Nanobody replacements against a Rhodobacterales STAS domain protein

The starting design is a nanobody (VHH) modelled against a STAS domain-containing protein from Rhodobacterales.

Target: MRIAKMTTETQKHTLDLPNAFADLDPLVAFLNASRDKAVEVDCSKVAVMPSRCLQLLLGAEQQWRSEGLGFSVTNVNEGCRKSLTLLGLEPNRFEDEETV

Starting design: QVQLQESGGGLVQAGDSLRLSCAASGRTSSIYYMGWFRQAPGKEREFVAGIYPSDGLTHYADFVKGRFTISRDNVKNTVYLQMNSLKPEDTAVYYCAATTSKSFHLTAESFDYWGQGTQVTVSS

Co-folded model of the target and the binder:
Amino acid sequence: MRIAKMTTETQKHTLDLPNAFADLDPLVAFLNASRDKAVEVDCSKVAVMPSRCLQLLLGAEQQWRSEGLGFSVTNVNEGCRKSLTLLGLEPNRFEDEETV
Amino acid sequence: QVQLQESGGGLVQAGDSLRLSCAASGRTSSIYYMGWFRQAPGKEREFVAGIYPSDGLTHYADFVKGRFTISRDNVKNTVYLQMNSLKPEDTAVYYCAATTSKSFHLTAESFDYWGQGTQVTVSS
Repeated sequence: MRIAKMTTETQKHTLDLPNAFADLDPLVAFLNASRDKAVEVDCSKVAVMPSRCLQLLLGAEQQWRSEGLGFSVTNVNEGCRKSLTLLGLEPNRFEDEETV
Repeated sequence: QVQLQESGGGLVQAGDSLRLSCAASGRTSSIYYMGWFRQAPGKEREFVAGIYPSDGLTHYADFVKGRFTISRDNVKNTVYLQMNSLKPEDTAVYYCAATTSKSFHLTAESFDYWGQGTQVTVSS
């Protein structure tokens, strides 16, 4: 049984990936600093989503879920969705399901 | 829309067990996280237990201490709370709640859909 992490804090990081060679150290540092808080990763500045970044995000998502913490990836654009498809994932992998 | 209906509450004695049910209907595939809150008189609603319907991963408030177990039946779109070793301080209205958002906290304000509540009363 897992004890939920009881927090009301959300930390936000704007992911800045202008090309495939962009440095992921800022994202790693953000995730490490936010371990006990809900997280939003804003993809509004992502031009191309490299597979190594996607793998980091998917791993982080699973870690946050395992602790009962919210984890969202927002402002996913068409280029990012195309990268998801090329890697065998649903283009809406990070999006909330629409409600009636 | 998602509709939630609790059942299974009642009056029991300390040390007894009780199982609550929450049946979900409507657009149930949109539910991302679902769980139980409780509210004692004069207190705020507090998280008890939650589950991701997609893979069955579960979480509990610290006060549960292994006494309660949340589970699911995705065929029936129903979530259960098995409550064992009940104490008088567990007396509360128990609410089923659901969110469709991946951006949430385990607080009542993060949940969009609620049942009407079911009373659990534990006498000493």

Numbering is sequential along each chain, rather than by an antibody scheme. The binder's CDR2 lies over target Arg65 to Gly68, and framework Phe47 and Tyr60 meet the target's N-terminus. CDR3 reaches target Met6 to Thr10, Gly70, Phe71 and the C-terminal stretch, which CDR1 also touches. All structures and outcomes here are computed, not measured. Each trial alters the working design, the best so far, and is compared with it.

Trial 1. Thr100Arg and Phe104Trp replace CDR3 residues resting on target Thr99 and Gly70, respectively. Our calculations indicate that the pair strongly disfavors complex formation. Arg100 only grazes target Asp96 to Glu98, forming no salt bridge, while Trp104 covers target Gly68 and Gly70. Lost threonine packing or added bulk may be responsible.

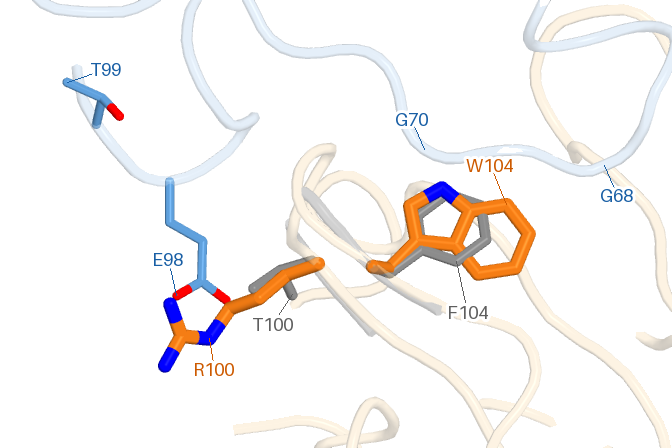
Thr100Arg and Phe104Trp near target Gly68, Gly70, Glu98 and Thr99, with old side chains gray, new ones orange and target residues blue. The close-ups each come from a single predicted structure, whose polar contacts are dashed; only those that persist from model to model count as bonds in the text.

Trial 2. Ser103Gly alters a residue skimming target Ser72, and His105Asn one that packs and hydrogen-bonds along target Thr7 to Thr10. Predicted target engagement is reduced. Asn105 holds only target Thr8, and Gly103 makes glancing contacts. The smaller amide probably cannot span the ring's site.

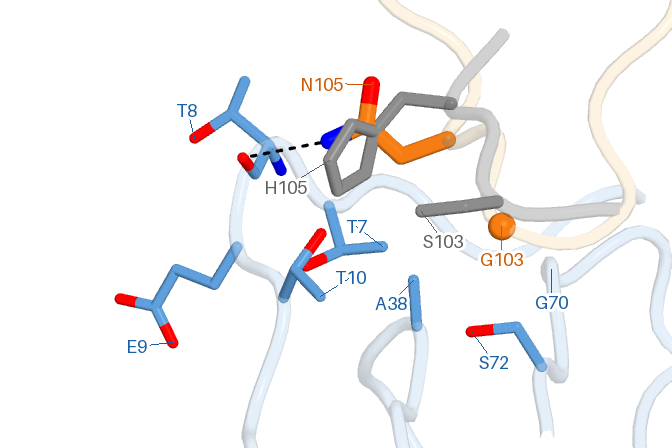
His105Asn and Ser103Gly beside target Thr7 to Thr10, Gly70 and Ser72.

Trial 3. Tyr52Glu replaces a ring lying against target Arg65, and Tyr113Lys one at the fringe of target Thr99. The changes greatly decrease predicted affinity, and no reliable pose emerges. A complementary charge may be a poor substitute for aromatic packing on arginine.

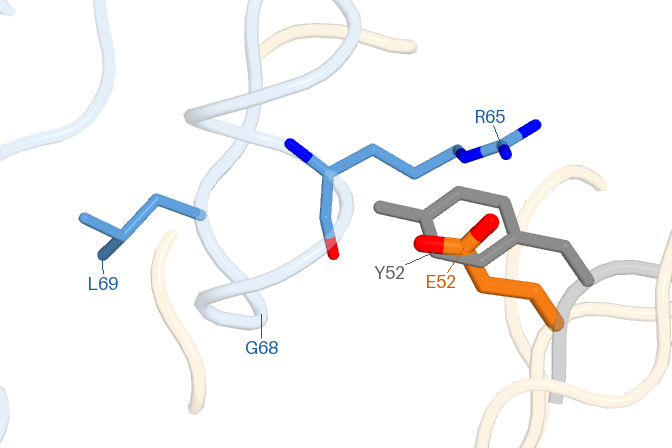
Tyr52Glu with target Arg65, Gly68 and Leu69.

Trial 4. Arg27Leu changes a CDR1 residue packed on target Val100, and Ser101Gly one brushing target Asp96. Our calculations indicate that complex formation is strongly disfavored, with the binder's placement uncertain. Losing a positive charge near the acidic tail, or loosening CDR3, could contribute.

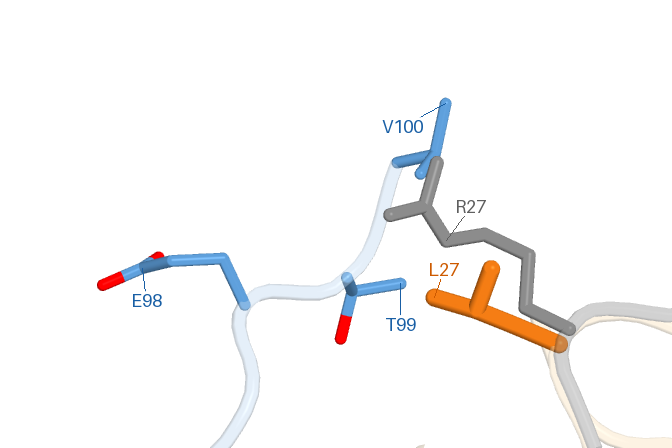
Arg27Leu with target Glu98, Thr99 and Val100.

Trial 5. Ser30Trp enlarges a residue just reaching target Glu97 to Thr99. His59Gln replaces one that contacts target Arg2 and Ala4 and hydrogen-bonds to the backbone of target Arg65, Ser66 and Gly68. Predicted engagement improves, and this becomes the working design. Trp30 packs on target Glu97 and Glu98. Gln59 keeps the Arg65 backbone bond, while binder Tyr52 and Ser54 gain hydrogen bonds to that arginine. The indole's broad surface or a better-seated CDR2 could explain the gain.

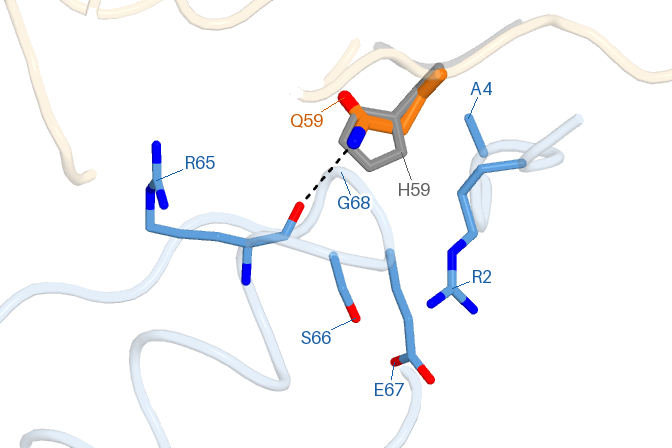
His59Gln among target Arg2, Ala4 and Arg65 to Gly68.

Trial 6. Tyr32Trp and Asp55Leu replace a hydrogen bond donor or acceptor and a salt bridge partner, both directed at target Arg65. Predicted affinity falls sharply, and the model cannot place the binder dependably. Leucine cannot balance the arginine's charge, a plausible cost.

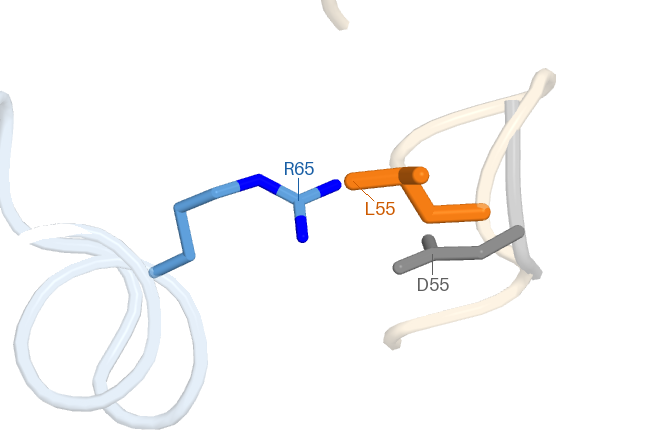
Asp55Leu near target Arg65, with the variant laid onto the earlier pose.

Trial 7. His105Tyr and Leu106Phe enlarge CDR3 residues that contact target Thr7 to Thr10 and target Met6 and Gly68, respectively. The calculations weigh heavily against complex formation and yield no trustworthy pose. Adjacent larger rings may not fit this surface.

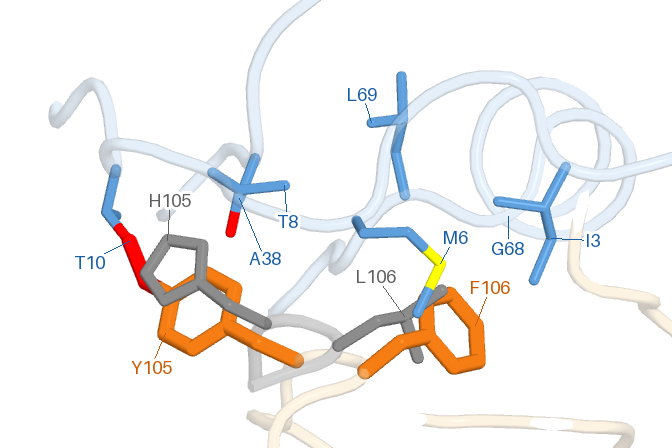
His105Tyr and Leu106Phe near target Met6, Thr8, Thr10 and Gly68.

Trial 8. Thr100Met removes a hydroxyl from a residue now hydrogen-bonded to target Glu98, and Thr107Tyr enlarges one grazing target Thr8. Predicted engagement is much reduced, with no well-defined complex. Methionine may be unable to keep the polar contact, or tyrosine may crowd the edge.

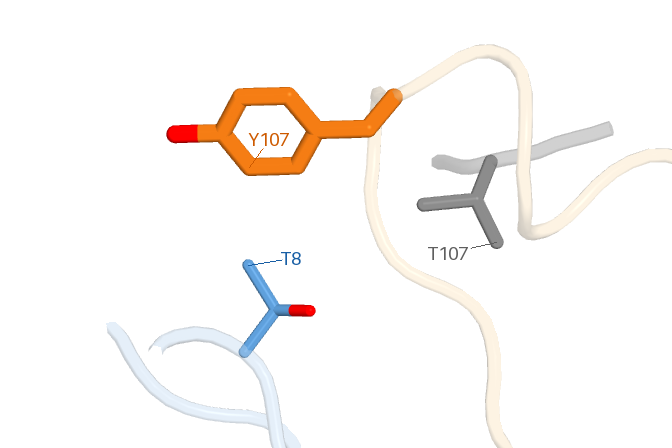
Thr107Tyr beside target Thr8.

Trial 9. Thr58Ser trims a residue skimming target Arg2. Phe104Met replaces one that packs on target Gly70 and pairs with its backbone. The changes increase predicted affinity and enter the working design. Met104 keeps the backbone bond without the packing. Binder Gln59 gains target Ser66 and binder His105 bonds to the target Thr7 backbone, while binder Tyr32 and Ser54 lose their bonds to target Arg65. A flexible side chain may let CDR3 settle, though the contacts give no clear explanation.

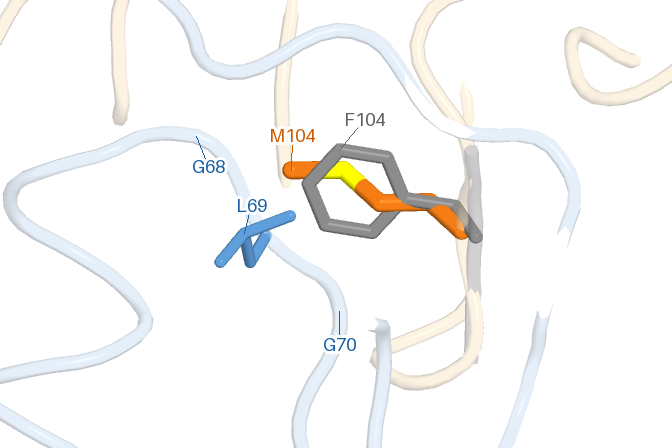
Phe104Met over target Gly68, Leu69 and Gly70.

Trial 10. Asp55Gly removes the salt bridge to target Arg65, and Leu106Ala shortens the side chain on target Met6 and Gly68. Our calculations indicate a far less favorable complex, of uncertain geometry. The loss of charge pairing, hydrophobic contact or both is the likely cause.

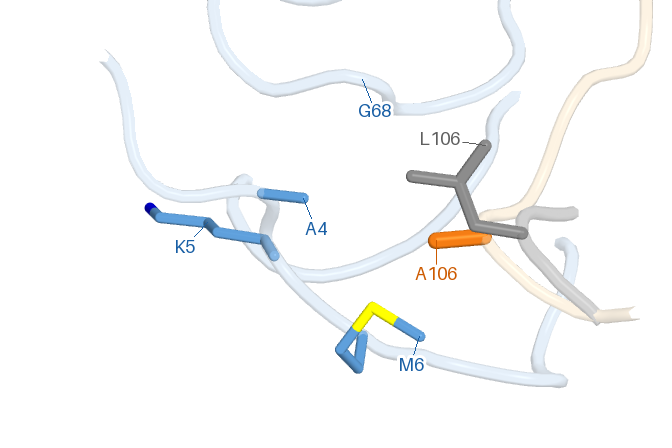
Leu106Ala near target Ala4, Met6 and Gly68, with the variant laid onto the earlier pose.

Trial 11. Gln59His alters the residue against target Ala4 and Arg65 to Gly68, and Met104Trp the one backbone-paired with target Gly70. Predicted engagement declines. His59 regains backbone bonds to target Ser66 and Gly68. Trp104 packs on target Gly68 and Gly70 but loses the backbone pairing, which may matter more than added surface.

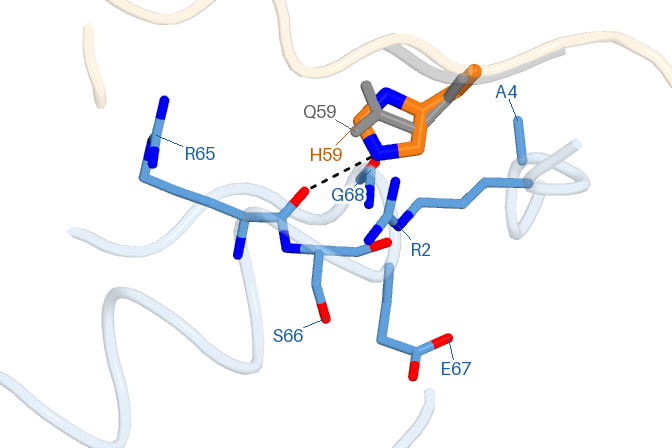
Gln59His among target Arg2, Ala4 and Arg65 to Gly68.

Trial 12. Leu57Val shortens a residue packed on target Arg65 and Ser66. Lys102Asn replaces one that lies on target Phe94 and hydrogen-bonds to target Phe71, Arg93 and Asp96. Predicted affinity drops steeply, and no credible pose is found. Lysine's reach may outweigh any repulsion from Arg93, although valine could also be at fault.

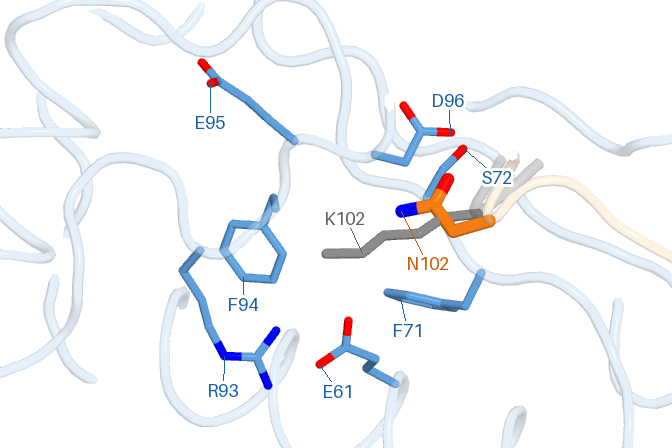
Lys102Asn near target Glu61, Phe71 and Arg93 to Asp96.

Trial 13. Tyr32Gly and Ser54Asp change residues now only brushing target Arg65. Our calculations indicate that the pair strongly disfavors the complex. Asp54 forms salt bridges with target Arg65 and Arg93, but Gly32 has no stable contact, the binder shifts, and its Phe47 leaves target Ala4 and Met6. The new charge pairs apparently do not repay the displacement.

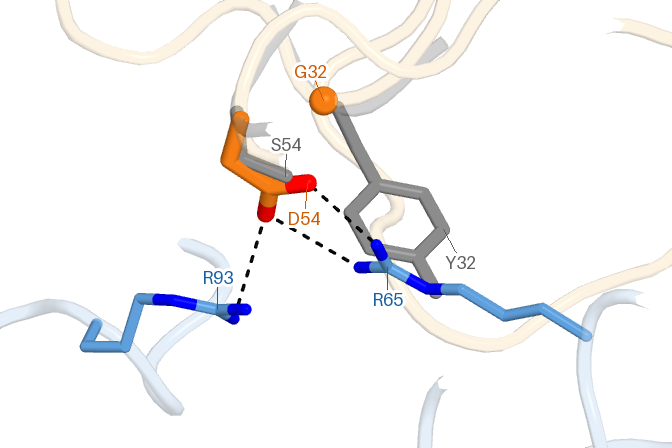
Ser54Asp and Tyr32Gly near target Arg65 and Arg93, with the old binder laid onto the new pose.

Trial 14. Ser54Glu alters the same peripheral neighbor of target Arg65, and His105Gln the residue spanning target Thr7 to Thr10. Predicted engagement is greatly reduced. Glu54 finds no lasting partner. Gln105 contacts target Thr8 and Ala38 but loses Thr7, Glu9 and Thr10, again suggesting that an amide cannot replace the imidazole.

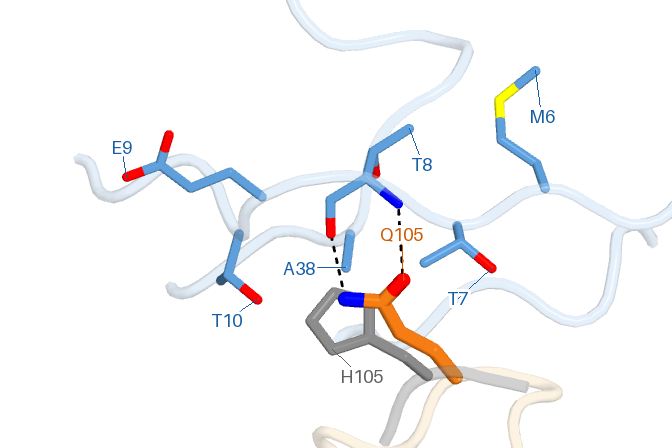
His105Gln with target Met6 to Thr10 and Ala38.

Trial 15. Ser101Arg and Thr107Leu replace residues in slight contact with target Asp96 and Thr8, respectively. Predicted affinity is essentially unaltered, and the working design stays. Arg101 still only grazes target Asp96, while Leu107 packs on target Thr8. Both positions seem peripheral enough to accept these side chains.

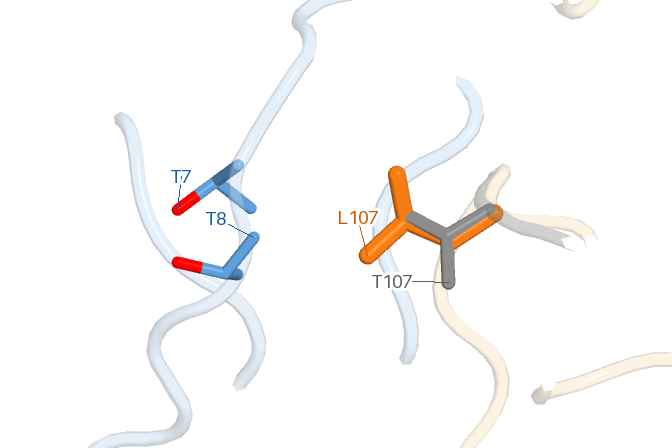
Thr107Leu beside target Thr7 and Thr8.

Trial 16. Gln59His revisits the contact with target Ala4 and Arg65 to Gly68, and Thr100Ser trims the partner of target Glu98. Our calculations indicate that the pair disfavors complex formation. His59 adds backbone bonds, but binder Tyr52 loses its bond to target Arg65. Ser100 pairs with the target Glu97 backbone and only packs on Glu98. Either loss could contribute.

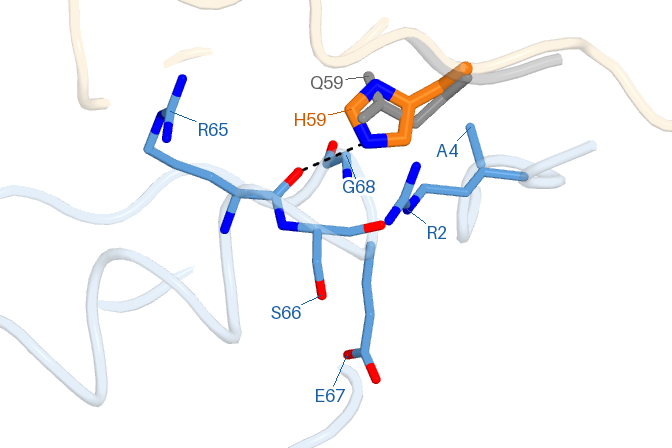
Gln59His against target Arg2, Ala4 and Arg65 to Gly68.

The best design overall comes from trial 9. It carries Ser30Trp, Thr58Ser, His59Gln and Phe104Met, has a confidently modelled interface, and is predicted to bind far better than the start.

Final design: QVQLQESGGGLVQAGDSLRLSCAASGRTSWIYYMGWFRQAPGKEREFVAGIYPSDGLSQYADFVKGRFTISRDNVKNTVYLQMNSLKPEDTAVYYCAATTSKSMHLTAESFDYWGQGTQVTVSS

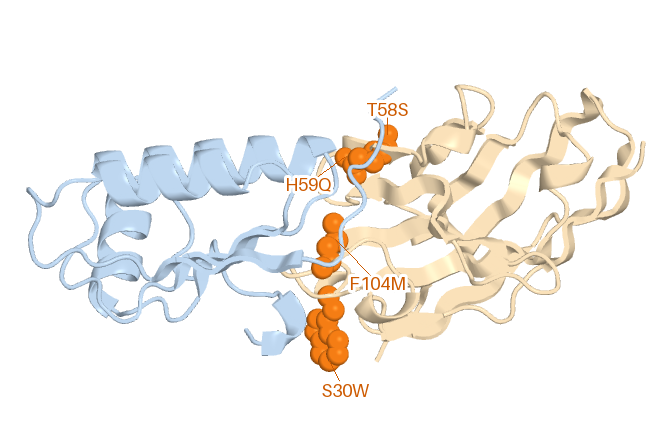
The final complex, with the target pale blue, the binder pale orange and side chains differing from the start as orange spheres.

Because replacements were paired, the preferences at single positions remain inferences. The predictions favor surrounding target Arg65 with an aromatic ring at binder 52, an acid at 55 and leucine at 57, with glutamine at 59 alongside. Binder Phe47, Tyr60 and Leu106 hold the target's N-terminal segment. In CDR3 the predictions favor threonine at 100 for target Glu98, a long lysine at 102, flexible methionine at 104 with its backbone paired to target Gly70, and histidine at 105 along target Thr7 to Thr10. A broad aromatic at binder 30 appears to suit the acidic tail.

The predictions argue against tryptophan at binder 104, resizing Leu106, replacing Asp55 or His105, and adding acids at 52 or 54 merely because an arginine is near. Added contacts alone do not reliably improve predicted binding to this target.